Biochemist: The target is a STAS domain-containing protein from Gammaproteobacteria: MQTGKLLAAAAEQTYVLKLVGDVRLTLCCTLDKLFEEIFSSKLQSIVIDLTEAINLDSTTLGLLARVAMKARQEGVSTPTIVSSNSDITQLLHSMGFEQYFVIVSRPIKGFEQLEEIPQLSGSEDHIRHQVLNAHRVLMDMNEHNREAFHSVVQALEACSTPEPHH

The starting minibinder is: SEEIMLYEVVDLLEKIISIGLLKPGKPFEEAVSSIIESIKGYKDLKEKIKKILEKVLKKYPSEENRKVIDKFMEKLK

Predicted structure:
């Protein structure tokens, strides 16, 4: 399976993030940093291009959902997802993404110079926190997701209990 | 669909168990056992979990880890 990568560009108050290949939790630290940079700017709209994604894991999906929730808080327009692969679109629908994103099947024009975002290494603790937070976000989207992921979150919370501090 | 969601949960199990074996405890074991119980009725997922458990034990071999993994294997029956 092709290793996933992220490409991005910003132009005319629109930020485009493109996910390519098999995008998994190994990119969670990169996505987290990228989302901080997106919302530190004055963007009006966000486009997530999934037309070259082969697979997205639930951690990646939870981080994308966090983008939509943050956009609402910041007064940014509802983000758009471009998806032309029926398996990817079905995955999005299965988790209720149509309630948080505008999902379209047409390619994005005007962003020919997307640049690859270098993958960041994260500590095991940072990755654990991102995985946990992503699934908490998924659970908060609807009851179907809550039932699907509650045991995962409980297991991660049991693993992530910090030791007492002095 | 629900089946798609269960595949996502199983794909995450390897990471969850690898993390939990660093600090094993009853809440962790019970949470993972609950996940296994909820999805073991799906034949393809049951086999995938078995391979994950074997892989994790091979990667982190110890008598303590073997005991935990054996508990999860029993839940798959």
């Amino acid at each position: 399976m092709q290793t996933g990568k992220l490409l991005a560009a910003a132009a005319e108050q629109t930020y485009v993030l493109k996910l390519v290949g098999d995008v998994r939790l190994t990119l969670c630290c990169t996505l987290d940093k990228l989302f901080e940079e997106i919302f530190s700017s004055k963007l009006q709209s966000i486009v997530i291009d999934l037309t070259e994604a082969i697979n997205l894991d639930s951690t990646t999906l939870g981080l994308l959902a966090r983008v939509a929730m943050k956009a609402r808080q910041e007064g940014v327009s509802t983000p758009t997802i471009v998806s032309s692969n029926s398996d990817i679109t079905q995955l999005l629908h299965s988790m209720g993404f149509e309630q948080y994103f505008v999902i379209v099947s047409r390619p994005i024009k005007g962003f020919e110079q997307l640049e690859e975002i270098p993958q960041l290494s994260g500590s095991e603790d940072h990755i654990r926190h991102q995985v946990l937070n992503a699934h908490r976000v998924l659970m908060d989207m609807n009851e179907h997701n809550r039932e699907a992921f509650h045991s995962v979150v409980q297991a991660l919370e049991a693993c992530s209990t910090p030791e007492p501090h002095h | 669909s629900e089946e798609i969601m269960l595949y996502e949960v199983v794909d995450l199990l390897e990471k969850i168990i690898s993390i939990g074996l660093l600090k094993p405890g009853k809440p962790f074991e019970e949470a993972v056992s609950s996940i296994i119980e909820s999805i073991k009725g799906y034949k393809d997922l049951k086999e995938k979990i078995k391979k994950i458990l074997e892989k994790v034990l091979k990667k982190y071999p110890s008598e303590e880890n073997r005991k935990v993994i054996d508990k999860f294997m029993e839940k798959l029956k």

Structural biologist: Every structure and outcome here is predicted rather than measured.

Biochemist: Is Glu8Gln, in the binder's first helix, an upgrade or a downgrade?

Structural biologist: A large predicted upgrade, so it becomes the reference, the design that edits build on. Both side chains hydrogen-bond to the target's Ser58 backbone and lie against Leu91 and Met95; glutamine also rests on Ser58. This partly greasy site probably prefers a neutral amide to a charge.

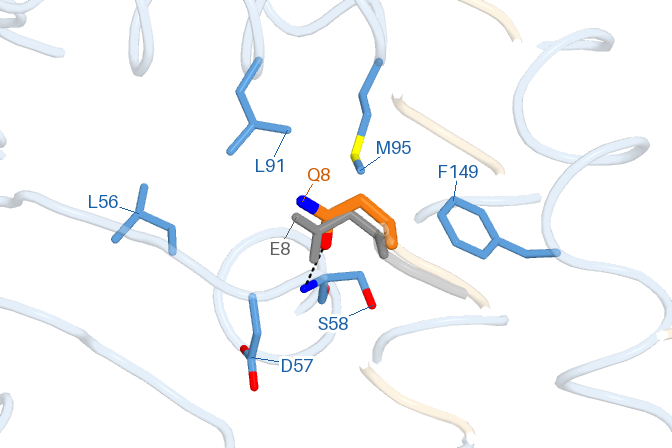
Glu8Gln, with the old side chain gray, the new one orange, and target residues including Ser58, Leu91 and Met95 blue. Throughout, dashed lines are the polar contacts of just the one model drawn; the text goes by what most predictions agree on, which may be fewer bonds.

Biochemist: Would Ile19Val, further along that helix, loosen the binder's grip?

Structural biologist: Yes, its predicted grip loosens. Valine keeps isoleucine's contacts with target Arg128 and Cys159 but, one carbon smaller, may fill the space less well.

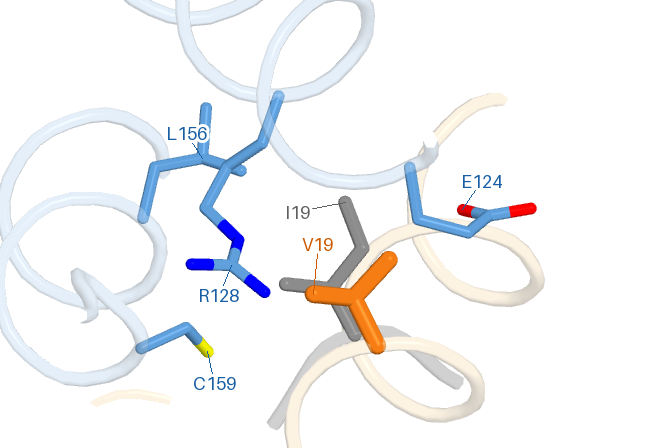
Ile19Val beside target Arg128 and Cys159.

Biochemist: Would Lys23Ala, in the following loop, make the binder better?

Structural biologist: Probably not; it looks unchanged. Lysine only grazes target Cys159 and Thr161, so little seems lost when alanine makes no lasting contact.

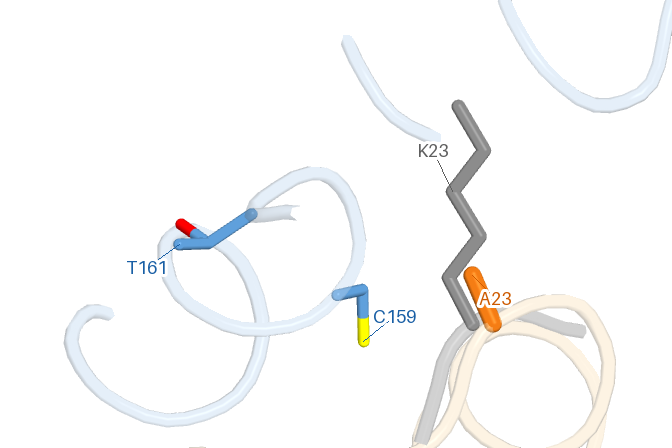
Lys23Ala with target Cys159 and Thr161.

Biochemist: Is Gln8Ser predicted to improve on the reference?

Structural biologist: No, a large step backward. Serine loses the hydrogen bond to target Ser58 and the packing against Leu91 and Met95, apparently being too short for the site.

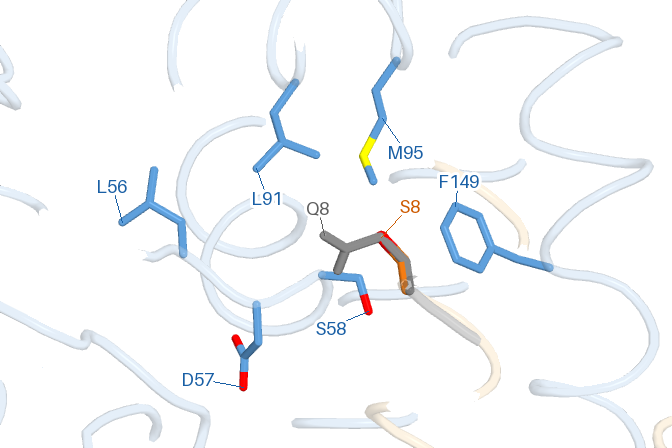
Gln8Ser near target Ser58, Leu91 and Met95.

Biochemist: Is Ala31Ser, in the second helix, an upgrade or a downgrade?

Structural biologist: Neither; a predicted sideways move. Alanine meets target Gln154 and Ala155, while serine keeps only Ala155. A small polar group seems tolerable here.

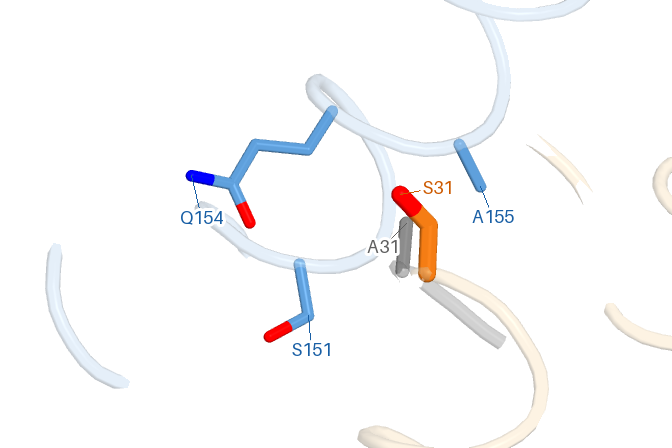
Ala31Ser beside target Gln154 and Ala155.

Biochemist: Would a candidate with Met5Thr, early in the first helix, lose grip?

Structural biologist: Yes, its modelled grip loosens sharply. Threonine retains contact with target His144, Ala148 and Phe149 but loses Met95 and Asn145. Its shorter reach could matter, as could its polar, branched shape, which suits helices poorly.

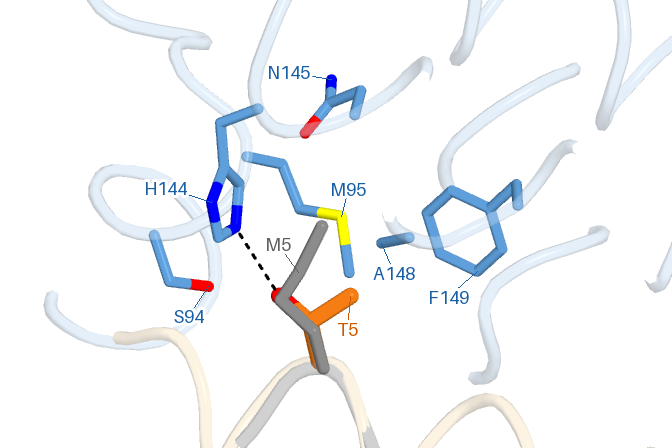
Met5Thr among target Met95, His144, Asn145 and Phe149.

Biochemist: Would Ala31Trp make the binder better?

Structural biologist: Probably not; it looks worse. Tryptophan trades target Gln154 for Ser151 and Val152, and the binder shifts, its Lys15 leaving target Leu25 and nearing the similarly positive Arg24. The ring may be too bulky for the original fit.

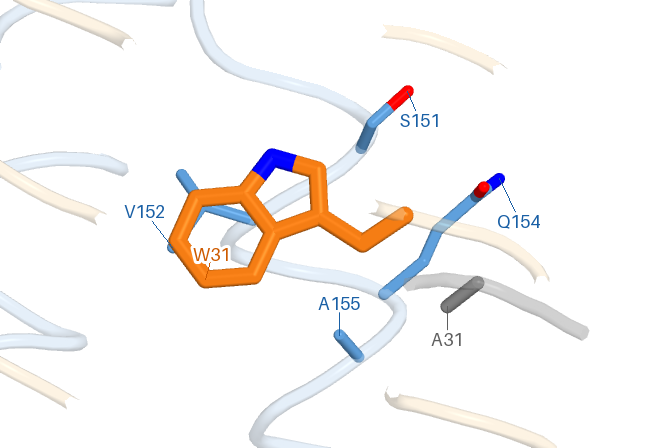
Ala31Trp with target Ser151, Val152 and Ala155.

Biochemist: Is Gln8His predicted to beat the reference?

Structural biologist: No, roughly equal. Histidine loses the hydrogen bond to target Ser58 but keeps Leu91 and Met95 and adds Asp57. Filling this site without a negative charge may matter more than that bond.

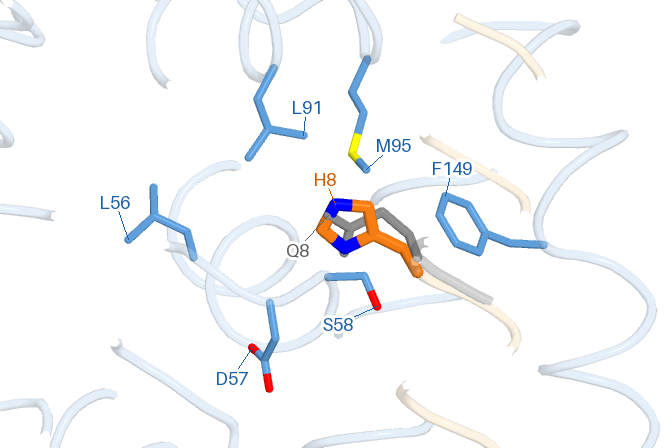
Gln8His near target Asp57, Leu91 and Met95.

Biochemist: Is Ile4Asn, near the first helix's start, an upgrade or a downgrade?

Structural biologist: A predicted downgrade. Isoleucine leans on target Gln90 and Ser94, whereas asparagine finds no stable partner. Nonpolar bulk probably helps seat this end of the helix.

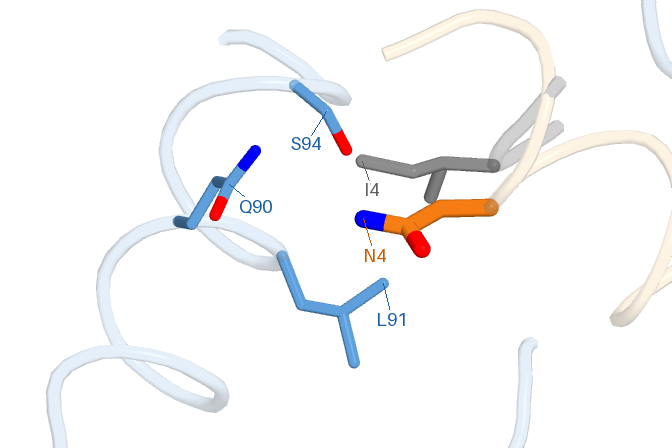
Ile4Asn beside target Gln90 and Ser94.

Biochemist: Would the loop edit Lys23Phe loosen the grip?

Structural biologist: Yes, greatly, in the prediction. Phenylalanine settles against target Cys159, which lysine only brushes, so the contacts don't explain the loss.

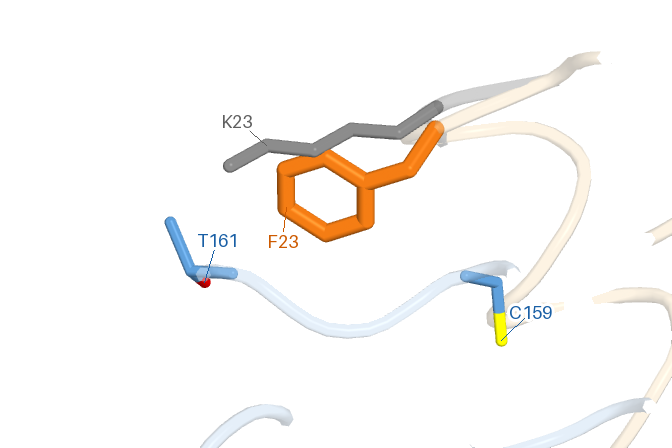
Lys23Phe with target Cys159 and Thr161.

Biochemist: Would Gly20Ala, in the same loop, help?

Structural biologist: Probably not; it looks far worse. Either residue just skims target Cys159, but binder Leu12 loses target Val131, and binder Lys15 loses its salt bridge to target Glu124. The loop may need a backbone shape that glycine adopts more easily.

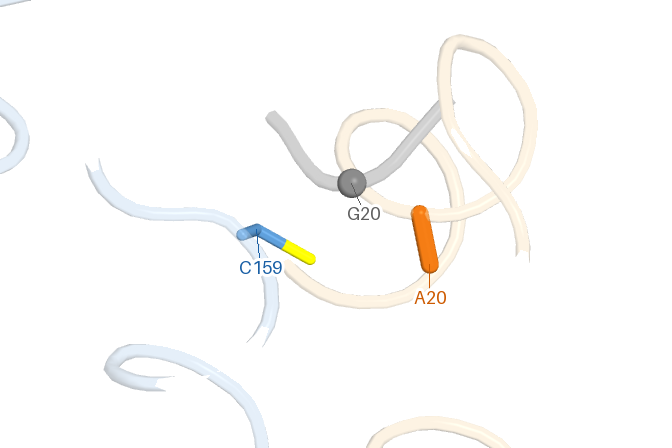
Gly20Ala near target Cys159.

Biochemist: Is Lys15Glu, in the first helix, predicted to improve on the reference?

Structural biologist: Yes, a large improvement, making Glu8Gln + Lys15Glu the reference. The salt bridge switches from target Glu124 to Arg24, contact with Leu25 persists, and the binder shifts position. Pairing with Arg24 plausibly outweighs sitting against the target's negative Asp57, though repacking along the helix may contribute.

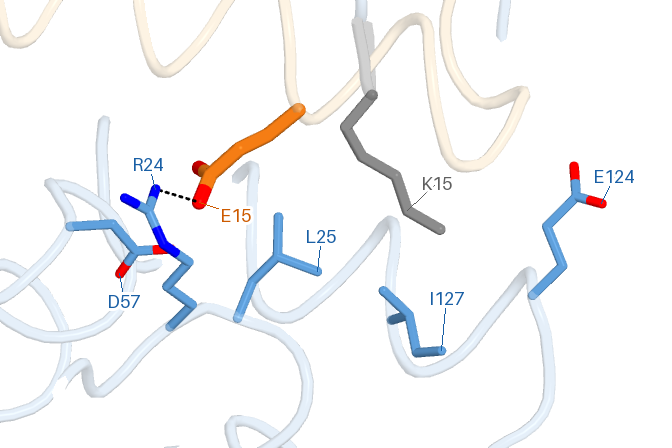
Lys15Glu among target Arg24, Leu25, Asp57 and Glu124.

Biochemist: Is Asp11Glu, one helical turn earlier, an upgrade or a downgrade?

Structural biologist: Neither; predicted binding holds level. Both acids form a salt bridge with target Arg24, so the extra length seems unimportant.

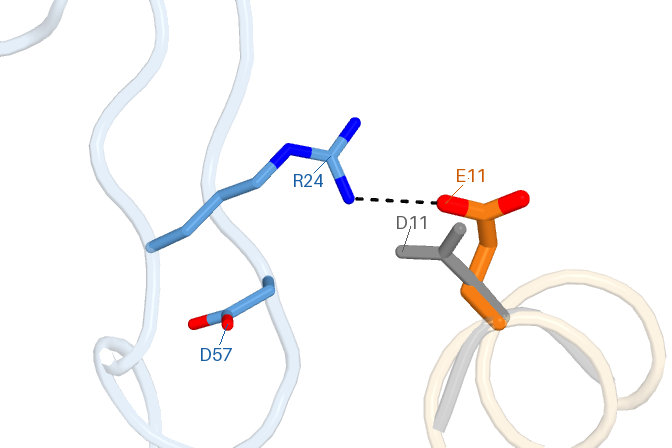
Asp11Glu beside target Arg24 and Asp57.

Biochemist: Would a candidate with Asp44Asn, in the third helix, lose grip?

Structural biologist: Yes, its computed grip is far weaker. Neither residue holds any contact with the target. Binder Asp11 loses its salt bridge to target Arg24, but how this remote edit would cause that is unclear.

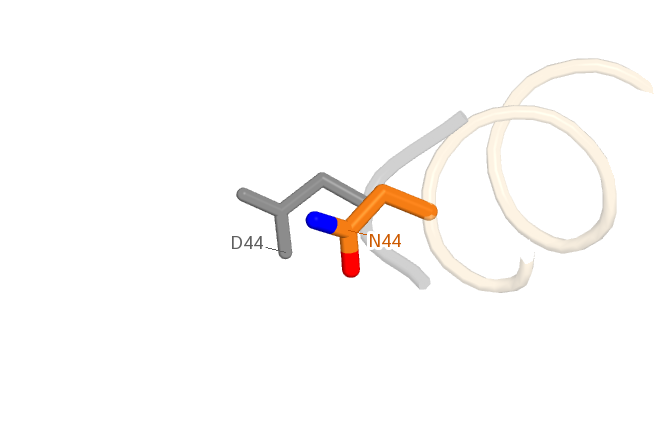
Asp44Asn, with no target residue close enough to draw.

Biochemist: Would Ile16Val, in the first helix, make the binder better?

Structural biologist: Probably not; it looks much worse. Both touch target Leu156, but binder Ile4, Val9 and Leu12 lose target Leu91, Ala148 and Phe149 respectively, while other contacts form. The smaller side chain may seat the helix less favorably.

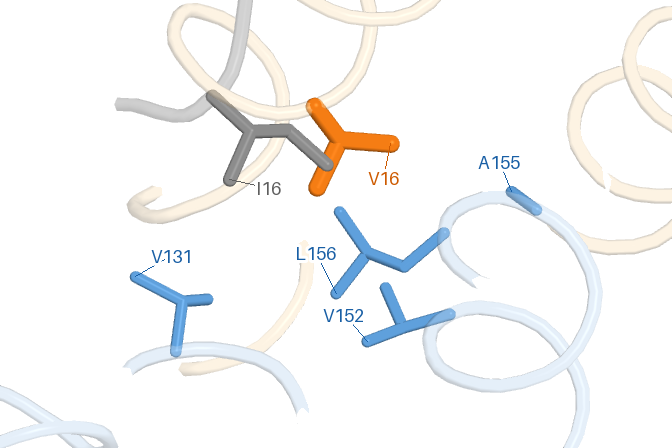
Ile16Val near target Val152 and Leu156.

Biochemist: Is Glu15Tyr a predicted improvement on the reference?

Structural biologist: No, a step backward. Tyrosine lies against target Arg24 and Leu25, but the salt bridges to Arg24 from binder positions 11 and 15 both disappear. Packing apparently cannot replace that charge pairing.

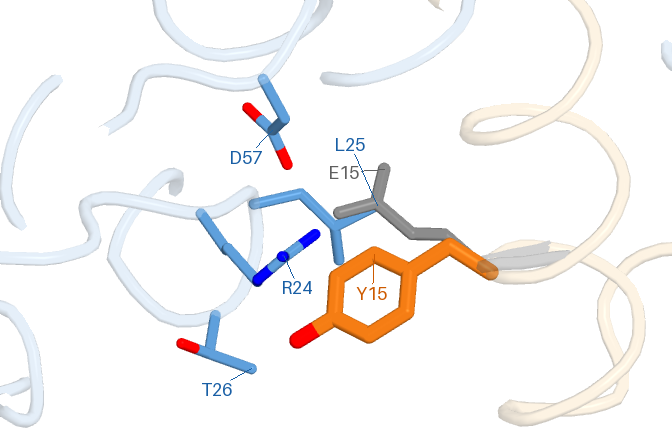
Glu15Tyr with target Arg24 and Leu25.

Biochemist: Is Ser34Ala, in the second helix, an upgrade or a downgrade?

Structural biologist: Neither, by prediction. Both residues scarcely reach target Ser151, suggesting the hydroxyl contributes little.

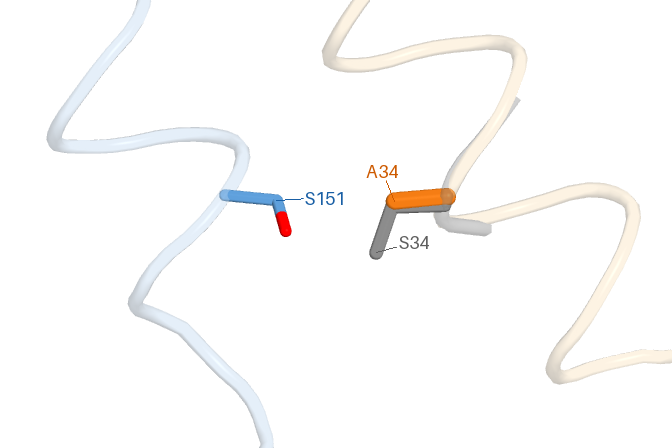
Ser34Ala beside target Ser151.

Biochemist: Would Met5Ala loosen the grip?

Structural biologist: No, its expected grip stays about the same. Methionine nestles among target Met95, Asn145, Ala148 and Phe149; alanine makes only glancing contacts, though binder Gln8 picks up Phe149. Threonine's penalty may therefore reflect branching or polarity more than lost reach, although that edit belongs to an earlier reference.

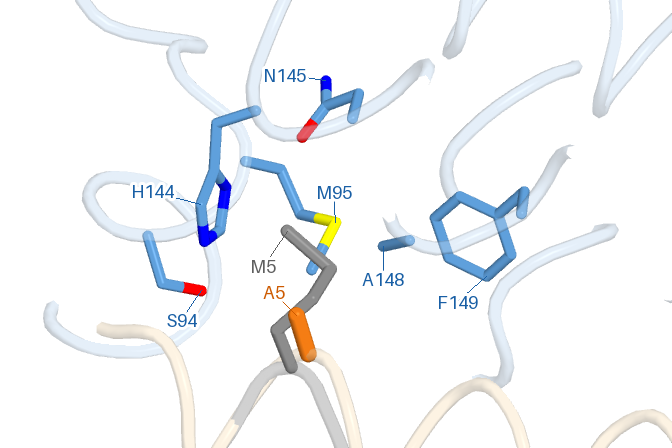
Met5Ala among target Met95, Ala148 and Phe149.

Biochemist: Which candidate is best overall?

Structural biologist: Glu8Gln + Lys15Glu, predicted to bind far better than the start, with no other edit carried forward: SEEIMLYQVVDLLEEIISIGLLKPGKPFEEAVSSIIESIKGYKDLKEKIKKILEKVLKKYPSEENRKVIDKFMEKLK

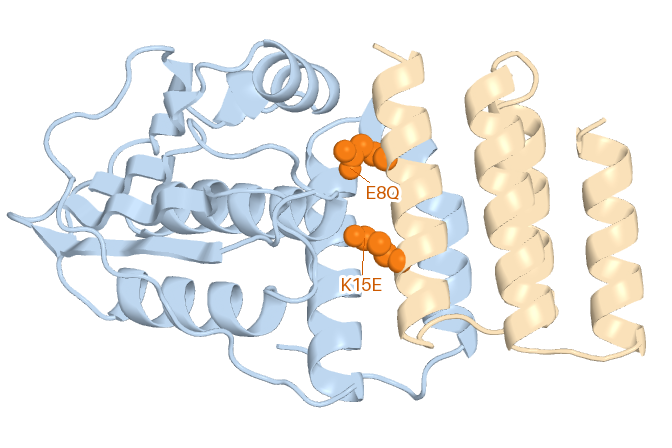
The final complex, with the target pale blue, the binder pale orange, and the Glu8Gln + Lys15Glu side chains as orange spheres.

Biochemist: What does this target want from a binder?

Structural biologist: The predictions favor an interface carried mainly by the first helix. Binder position 8 wants a neutral side chain long enough to reach target Leu91 and Met95, such as glutamine or histidine. Target Arg24 favors acidic partners: glutamate at binder position 15 and either acid at 11. Isoleucine fares better than asparagine at 4, beside target Gln90 and Ser94, and better than valine at 16 and 19, which end up against target Leu156 and Leu25. Binder Val9 and Leu12 cover target Phe149, though no edit tests them.

Elsewhere on the binder, the predictions favor keeping Gly20 and Asp44, with methionine or alanine at 5 and a small residue at 31. They argue against threonine at 5, serine or glutamate at 8, lysine or tyrosine at 15, phenylalanine at 23 and tryptophan at 31.